# Nanobody mutations against a putative pterin-4-alpha-carbinolamine dehydratase

## The chemical problem

The target, a putative bacterial pterin-4-alpha-carbinolamine dehydratase, presents a mixed surface. Exposed aromatic side chains sit beside a lysine-rich helix, and a nearby loop carries both acidic and basic residues. A binder must cover the greasy patches, answer the positive charges, and satisfy polar groups in the loop. The binder here is a nanobody. No measured affinities support the outcomes below; like the structures, they are computed predictions.

Target sequence: MEKMKELDNNWIFEENSLKRNFMFEDFNEAFDFMQKIAIEAEKINHHPSWSNTYNKLEIILTTHDTGGISELDFKLAKKIDSIFINK

Starting nanobody sequence: QVQLQESGGGLVQAGGSLRLSCAASGTISSIDISGWYRQAPGKEREFVAAILSNGQTLYADSVKGRFTISRDNAKNTVYLQMNSLKPEDTAVYYCAVFIDTEDGNDLDDYWGQGTQVTVSS

Co-folded model of the target and the binder:
């Protein structure tokens, strides 16, 4: 079983943030993905900054209080990638 | 089951340098991210630097150009070279590693005990 290990291949690291863009077939698929992320974000009480236009989703992860990327940002990014792969 | 041990902290005058080390032992296959965080008294822990599995490095804005993170995979050790130290760098410095879970869906985080860095003016 190949473990998913490639945050650095999927996320752009800039402006003290982790950023990733996603594209889906339609709005329903994009929104379903966002709903799955929301469940995980609530579990750890850590939430993305994101914007969605139809089938496009930009996700930005950062922790303002720490001035950068907290452990929760890395963990949420990993979970988002896992949700996307298993869609 | 990863144990992390930081070393290299101490007292230094402003403008000086220190090199922190963090040795990892135990079940350490598949470390995805290694990093340094710091916490001053009465403040929240903040990000300092990280190095990813592909060698990419990240730095907080407050330390860019002064601090360098590096890794020696043969020794399972991550380093933080801190130059041009300022009194505001005074904090307990913690190393952390993030390891993929067996199912590949999450990261487990492991933390050291911390090492004190004190920068006097």
């Amino acid at each position: 079983m190949e473990k998913m290990k490639e945050l650095d291949n999927n996320w752009i690291f800039e402006e003290n943030s982790l950023k990733r863009n996603f594209m889906f077939e339609d709005f329903n698929e994009a929104f379903d993905f966002m709903q799955k992320i929301a469940i995980e974000a609530e579990k750890i009480n850590h939430h993305p900054s994101w914007s969605n236009t139809y089938n496009k989703l930009e996700i930005i992860l950062t922790t303002h209080d720490t001035g950068g990327i907290s452990e929760l940002d890395f963990k949420l990014a990993k979970k988002i990638d896992s949700i996307f792969i298993n869609k | 089951q990863v144990q992390l041990q930081e070393s290299g902290g101490g007292l230094v005058q402003a403008g000086g340098s220190l090199r922190l080390s963090c040795a990892a032992s135990g079940t350490i296959s598949s470390i995805d991210i290694s990093g340094w965080y710091r916490q001053a008294p009465g403040k929240e822990r903040e990000f300092v630097a990280a190095i990813l599995s592909n060698g990419q490095t990240l730095y907080a804005d407050s330390v860019k150009g002064r601090f360098t993170i590096s890794r020696d995979n043969a020794k399972n050790t991550v380093y933080l070279q801190m130059n041009s130290l300022k009194p505001e760098d005074t904090a307990v410095y913690y190393c952390a590693v993030f390891i993929d879970t067996e199912d590949g869906n999450d990261l487990d985080d492991y933390w050291g005990q911390g090492t004190q860095v004190t920068v006097s003016s």

Residues are numbered sequentially along each chain. In the starting model, the nanobody's Ile33, Leu58, Phe98 and Leu107 lay against the target's Phe74. Its Asp100, Asp106 and Asp109 paired with the target's Lys78, Lys79 and Lys75, while CDR2 met Asp8 and Phe13. This design was the first current lead.

## L52N

This mutation replaced Leu52 in CDR2, which rested against the target's Asp8 and Phe13. Predicted binding was greatly reduced, and the current lead stayed in place. The model gave no reliable placement for Asn52. Asparagine is smaller and polar, so it probably could not replace leucine's nonpolar contact with Phe13.

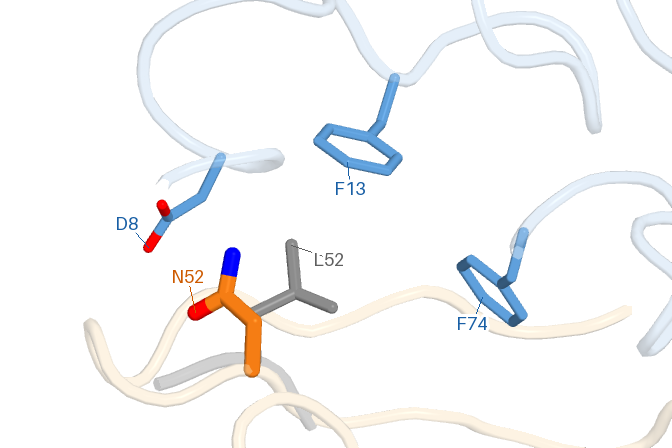
L52N, laid onto the earlier design's pose, with the old side chain gray, the new one orange and the target's Asp8, Phe13 and Phe74 blue. Dashes in these pictures mark polar contacts in a single prediction; some don't hold up in repeat predictions, and the text doesn't count them.

## D106S

Asp106, in CDR3, formed a salt bridge with the target's Lys79. The mutation put a short, neutral serine there. The variant scored far below the current lead, which was kept, and its binding pose could not be modelled with confidence. Loss of the negative charge opposite Lys79 is the likely reason.

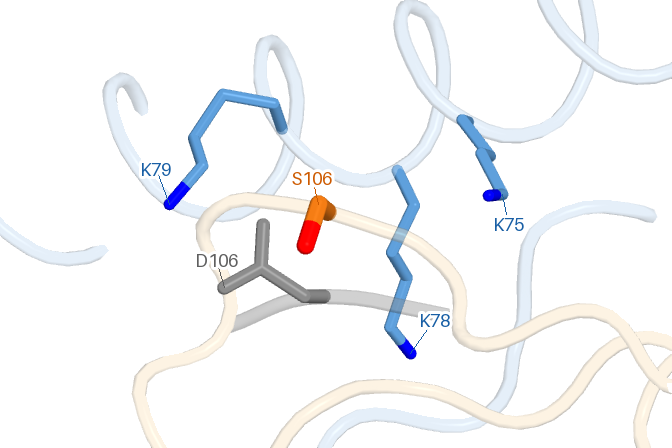
D106S, laid onto the earlier design's pose, near the target's Lys75, Lys78 and Lys79.

## D32L

Asp32 in CDR1 made only marginal contact with the target's Lys5, Leu7 and Lys78. Leucine removed its charge and added a nonpolar side chain. The mutation was expected to reduce affinity strongly, so it was not carried forward. No dependable contacts could be assigned to Leu32. An acidic residue near two lysines may have helped through charge, even without close contact.

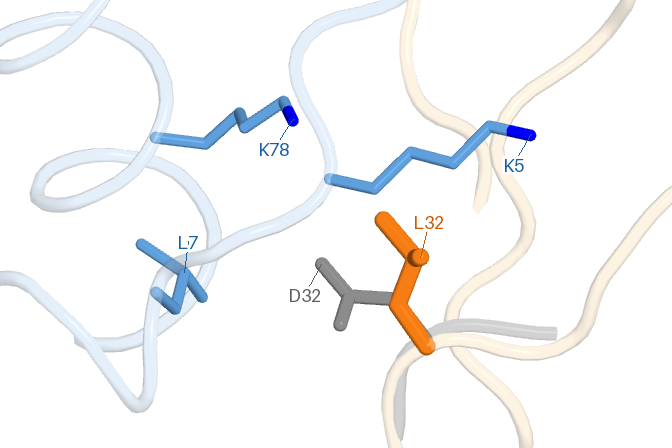
D32L, laid onto the earlier design's pose, near the target's Lys5, Leu7 and Lys78.

## D106I

This step returned to Asp106 and its salt bridge with the target's Lys79, this time substituting a bulkier, nonpolar isoleucine. The variant was predicted to bind far worse, and the current lead was unchanged. Again the model offered no trustworthy pose. Isoleucine has size but no charge, so it could not pair with the lysine.

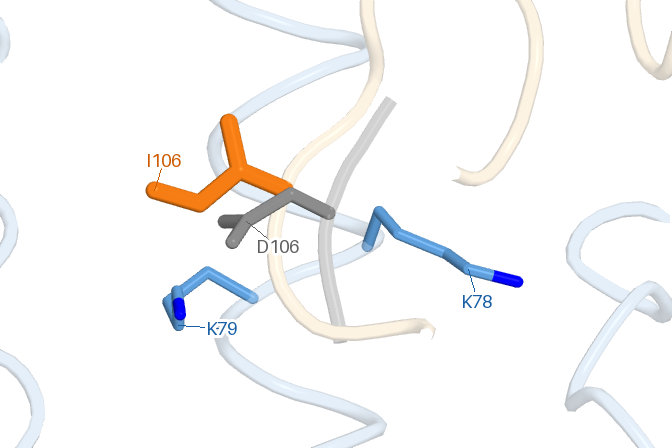
D106I, laid onto the earlier design's pose, near the target's Lys78 and Lys79.

## T101S and L107V

Two CDR3 mutations were made together. Thr101 had no consistent target contact, whereas Leu107 lay against the target's Phe74, Lys75 and Lys78. Predicted binding was reduced, and neither mutation was kept. The new contacts could not be placed reliably. Valine's smaller nonpolar surface may have covered Phe74 less well, but the step did not separate the two mutations.

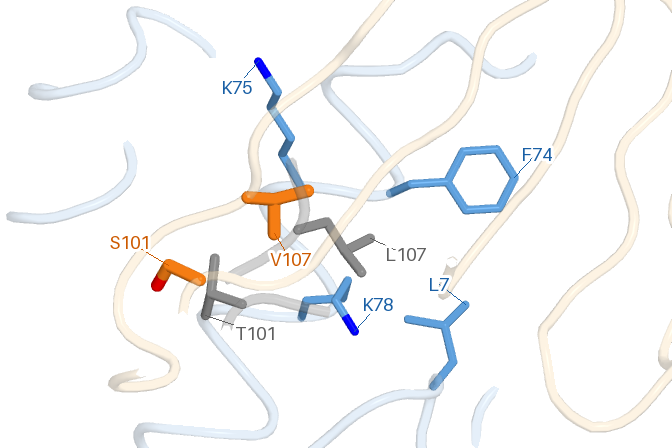
T101S and L107V, near the target's Leu7, Phe74, Lys75 and Lys78.

## Q56F and L107D

Gln56 in CDR2 rested on the target's Phe13, and Leu107 in CDR3 covered Phe74, Lys75 and Lys78. The first became aromatic and the second acidic. The pair scored far below the current lead, which remained the starting design. Neither new side chain had a confident placement. Aspartate could in principle answer the lysines, but it would give up nonpolar cover on Phe74; how much each mutation contributed is unknown.

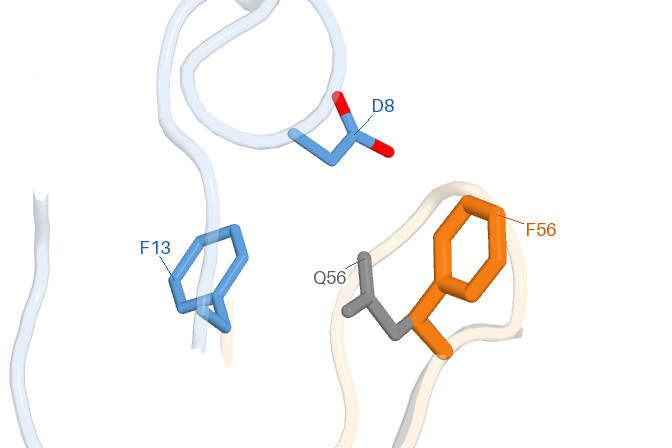
Q56F, laid onto the earlier design's pose, near the target's Asp8 and Phe13.

## S53V

Ser53, in CDR2, hydrogen-bonded to the target's Asp8. Valine kept the side chain small but removed its hydroxyl. Predicted binding was improved, and S53V was carried forward into a new current lead. Val53 now rested on the target's Glu6, while the binder's Asp32 also met Glu6 and hydrogen-bonded to the backbone of Leu7. Tyr37 lost its packing on Ser70, and Leu52 its contact with Phe13. The new Asp32 hydrogen bond may have compensated for the lost one, though the contacts do not settle the matter.

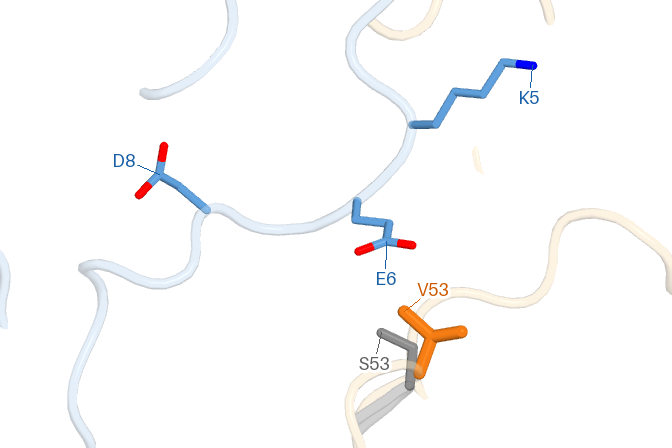
S53V, near the target's Lys5, Glu6 and Asp8.

## L58M and Y59D

These neighboring CDR2 mutations were made on the S53V design. Leu58 packed against the target's Phe13 and Phe74; Tyr59 only grazed Phe13 and Asn16. The double mutant was predicted to bind better, and both mutations joined the current lead. Met58 kept both phenylalanine contacts and added Leu18, while Asp59 remained at the margin. Methionine's long, nonpolar side chain suits such a patch, but this step alone could not divide the credit.

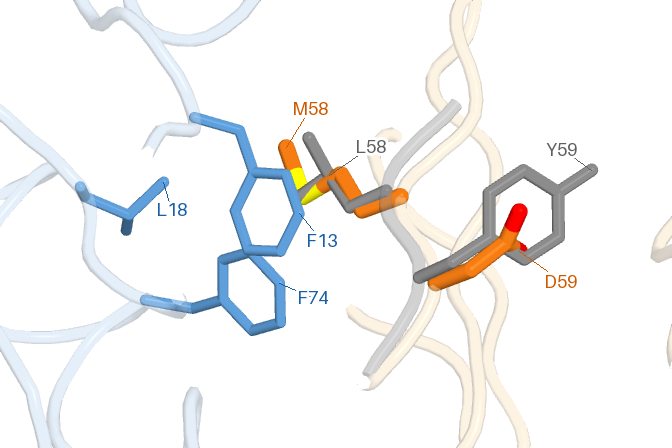
L58M and Y59D, near the target's Phe13, Leu18 and Phe74.

## V53Q and D100N

In the updated lead, Val53 lay only at the edge of the target's Asp8, and Asp100 in CDR3 formed a salt bridge with Lys78. The mutations made residue 53 polar and residue 100 neutral. Predicted binding was essentially unchanged, so the current lead was retained. Gln53 packed against Glu6, while Asn100 hydrogen-bonded to Lys78 and to the backbone of Lys5. Those hydrogen bonds may have offset the lost salt bridge, although opposing effects from the two mutations cannot be excluded.

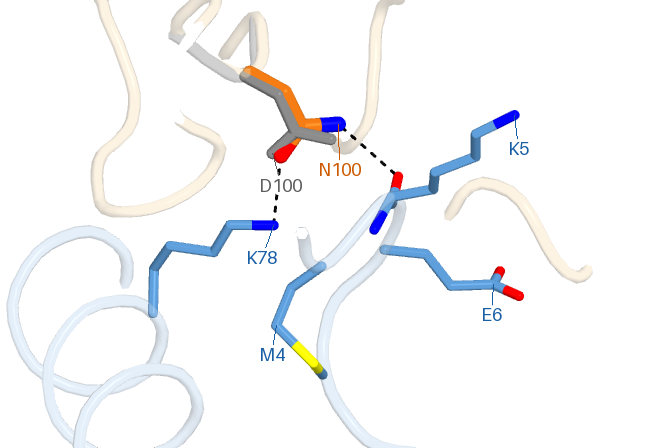
D100N, near the target's Met4, Lys5, Glu6 and Lys78.

## D32W and D106Q

Asp32 sat loosely near the target's Lys5 and Lys78, while Asp106 packed against Lys79 and formed a salt bridge with it. This step replaced both acids, one with a large aromatic residue and the other with a neutral amide. The variant was predicted to bind far worse and was not adopted. Trp32 packed on Asp8 and Lys78, and Gln106 hydrogen-bonded to Lys79. Elsewhere, Phe47 lost contact with Phe13 and Asn105 lost its packing on Ser82. Removing two negative charges from a lysine-rich area is a plausible cause, with the individual shares unresolved.

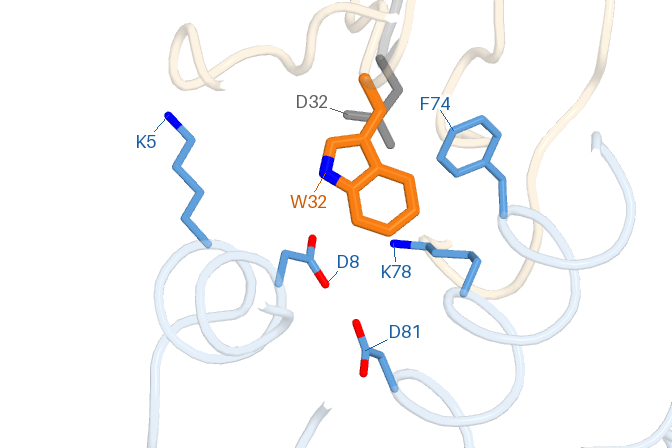
D32W, near the target's Lys5, Asp8, Phe74, Lys78 and Asp81.

## I33S

Ile33 in CDR1 packed against the target's Leu7 and Phe74. Serine made this position small and polar. The mutation was expected to reduce affinity greatly, and the current lead stood. No firm contacts could be modelled for Ser33. It probably could not supply the nonpolar surface that these two target residues favor.

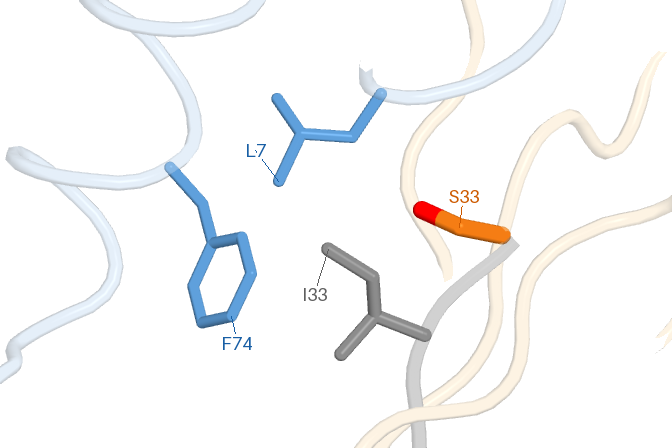
I33S, near the target's Leu7 and Phe74.

## L52F

By this point, Leu52 touched only the target's Asp8. Phenylalanine offered a larger, aromatic side chain at the same CDR2 position. The variant scored below the current lead and was set aside. Phe52 still packed on Asp8 and also reached Phe74. The added aromatic contact evidently did not suffice in the prediction, perhaps because phenylalanine's side chain cannot satisfy polar groups near Asp8.

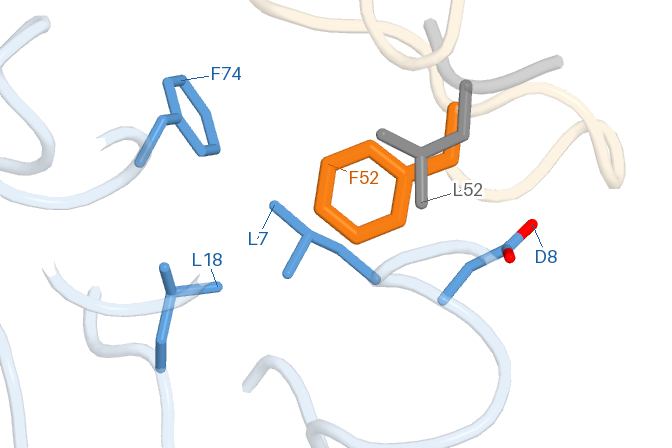
L52F, near the target's Leu7, Asp8, Leu18 and Phe74.

## M58L

This mutation restored leucine at position 58 while leaving Asp59 in place. Met58 had packed against the target's Phe13, Leu18 and Phe74. Predicted binding was reduced, so methionine stayed. Leu58 kept the two phenylalanines but lost Leu18, consistent with its shorter reach. The reversal isolates a favorable predicted contribution from Met58; Y59D was still not tested alone.

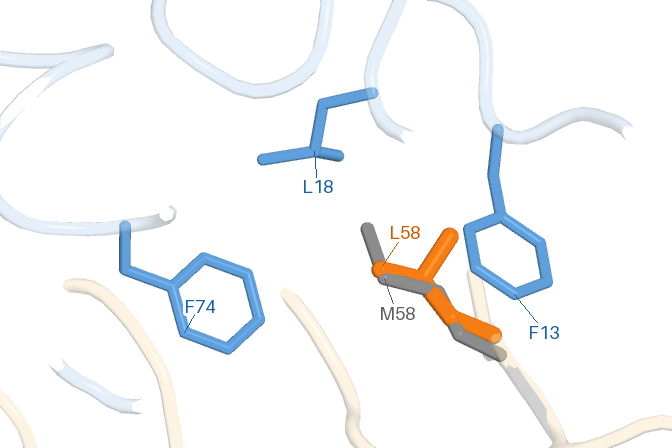
M58L, near the target's Phe13, Leu18 and Phe74.

## V53R

Val53 remained only loosely near the target's Asp8. Arginine introduced a long, positively charged side chain beside that acid. The variant was predicted to bind worse, and valine was retained. Arg53 still made no more than marginal contact with Asp8, with no salt bridge in the model. Opposite charge alone was therefore not enough, and the contacts do not explain the drop further.

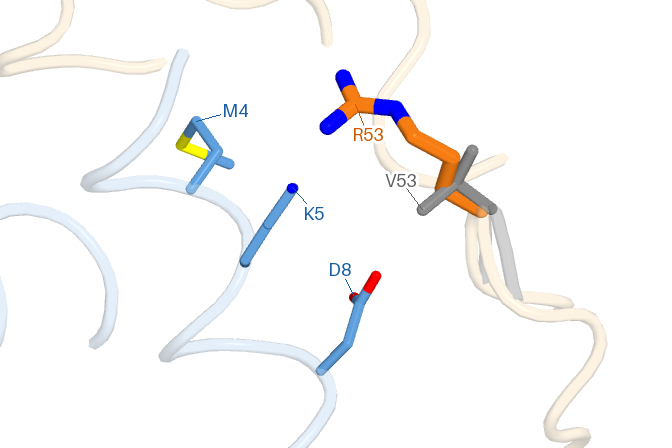
V53R, near the target's Met4, Lys5 and Asp8.

## D106F

Asp106 still packed against the target's Lys79 and held its salt bridge. Phenylalanine replaced that charge with an aromatic ring. Predicted binding fell far below that of the current lead, which was kept. Phe106 came only marginally near Lys78, and its contacts with Lys79 were gone. An uncharged ring cannot replace the salt bridge, which probably accounts for much of the loss.

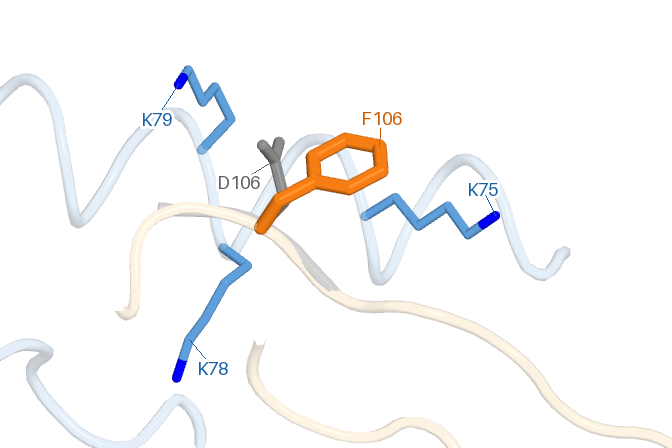
D106F, near the target's Lys75, Lys78 and Lys79.

## L52R

Leu52 again began with its single packing contact on the target's Asp8. Arginine made the position long, polar and positively charged. The mutation was expected to enhance affinity greatly, and it was carried into a new current lead. Arg52 hydrogen-bonded to the backbone of Leu7, Asp8 and Trp11 and packed on Leu7, while Met58 lost contact with Leu18. Arginine's several hydrogen-bonding groups probably explain the gain, since leucine's side chain has none.

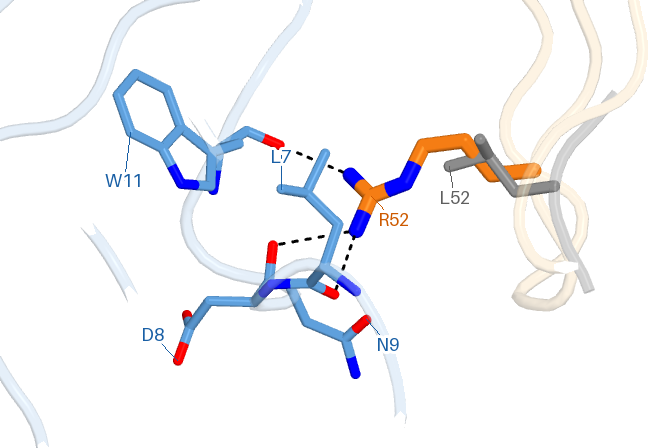
L52R, near the target's Leu7, Asp8, Asn9 and Trp11.

## The final design

The last lead was the best design overall, predicted to bind far better than the start. It carries L52R, S53V, L58M and Y59D.

Final nanobody sequence: QVQLQESGGGLVQAGGSLRLSCAASGTISSIDISGWYRQAPGKEREFVAAIRVNGQTMDADSVKGRFTISRDNAKNTVYLQMNSLKPEDTAVYYCAVFIDTEDGNDLDDYWGQGTQVTVSS

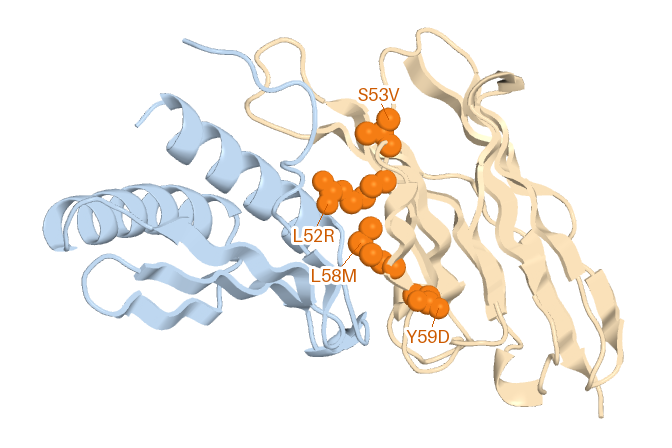
The whole final complex, with the target pale blue, the binder pale orange and the side chains that differ from the start shown as orange spheres.

## What this target wants from a binder

The predictions favor a nonpolar core over the target's Phe13 and Phe74. Binder position 33 should stay nonpolar, as the serine result suggests. Position 58 favors methionine over leucine, although its extra Leu18 contact was absent from the final model. Leucine at 107 also appears useful, but both tests there included another mutation.

Around the lysines, acidic side chains are favored. Every replacement of Asp106 was predicted to be much worse, whether small, nonpolar, amide or aromatic, although the amide was tested only alongside D32W. The final model keeps Asp106 packed on Lys79 but shows no salt bridge. Asp32 also seems worth keeping: it hydrogen-bonds to the backbone of Leu7, despite an unfavorable like charge near Glu6. Charge at position 100 may be less critical, since asparagine was tolerated alongside V53Q.

At position 52, the loop favors a long side chain able to hydrogen-bond with its backbone. Arginine met that need; asparagine, phenylalanine and leucine did not. The same arginine was unfavorable next door at position 53, where small, nonpolar valine was preferred to serine. The predictions therefore advise against adding positive charge merely because an acid is nearby, stripping acids that face lysines, or placing small polar groups against the nonpolar core.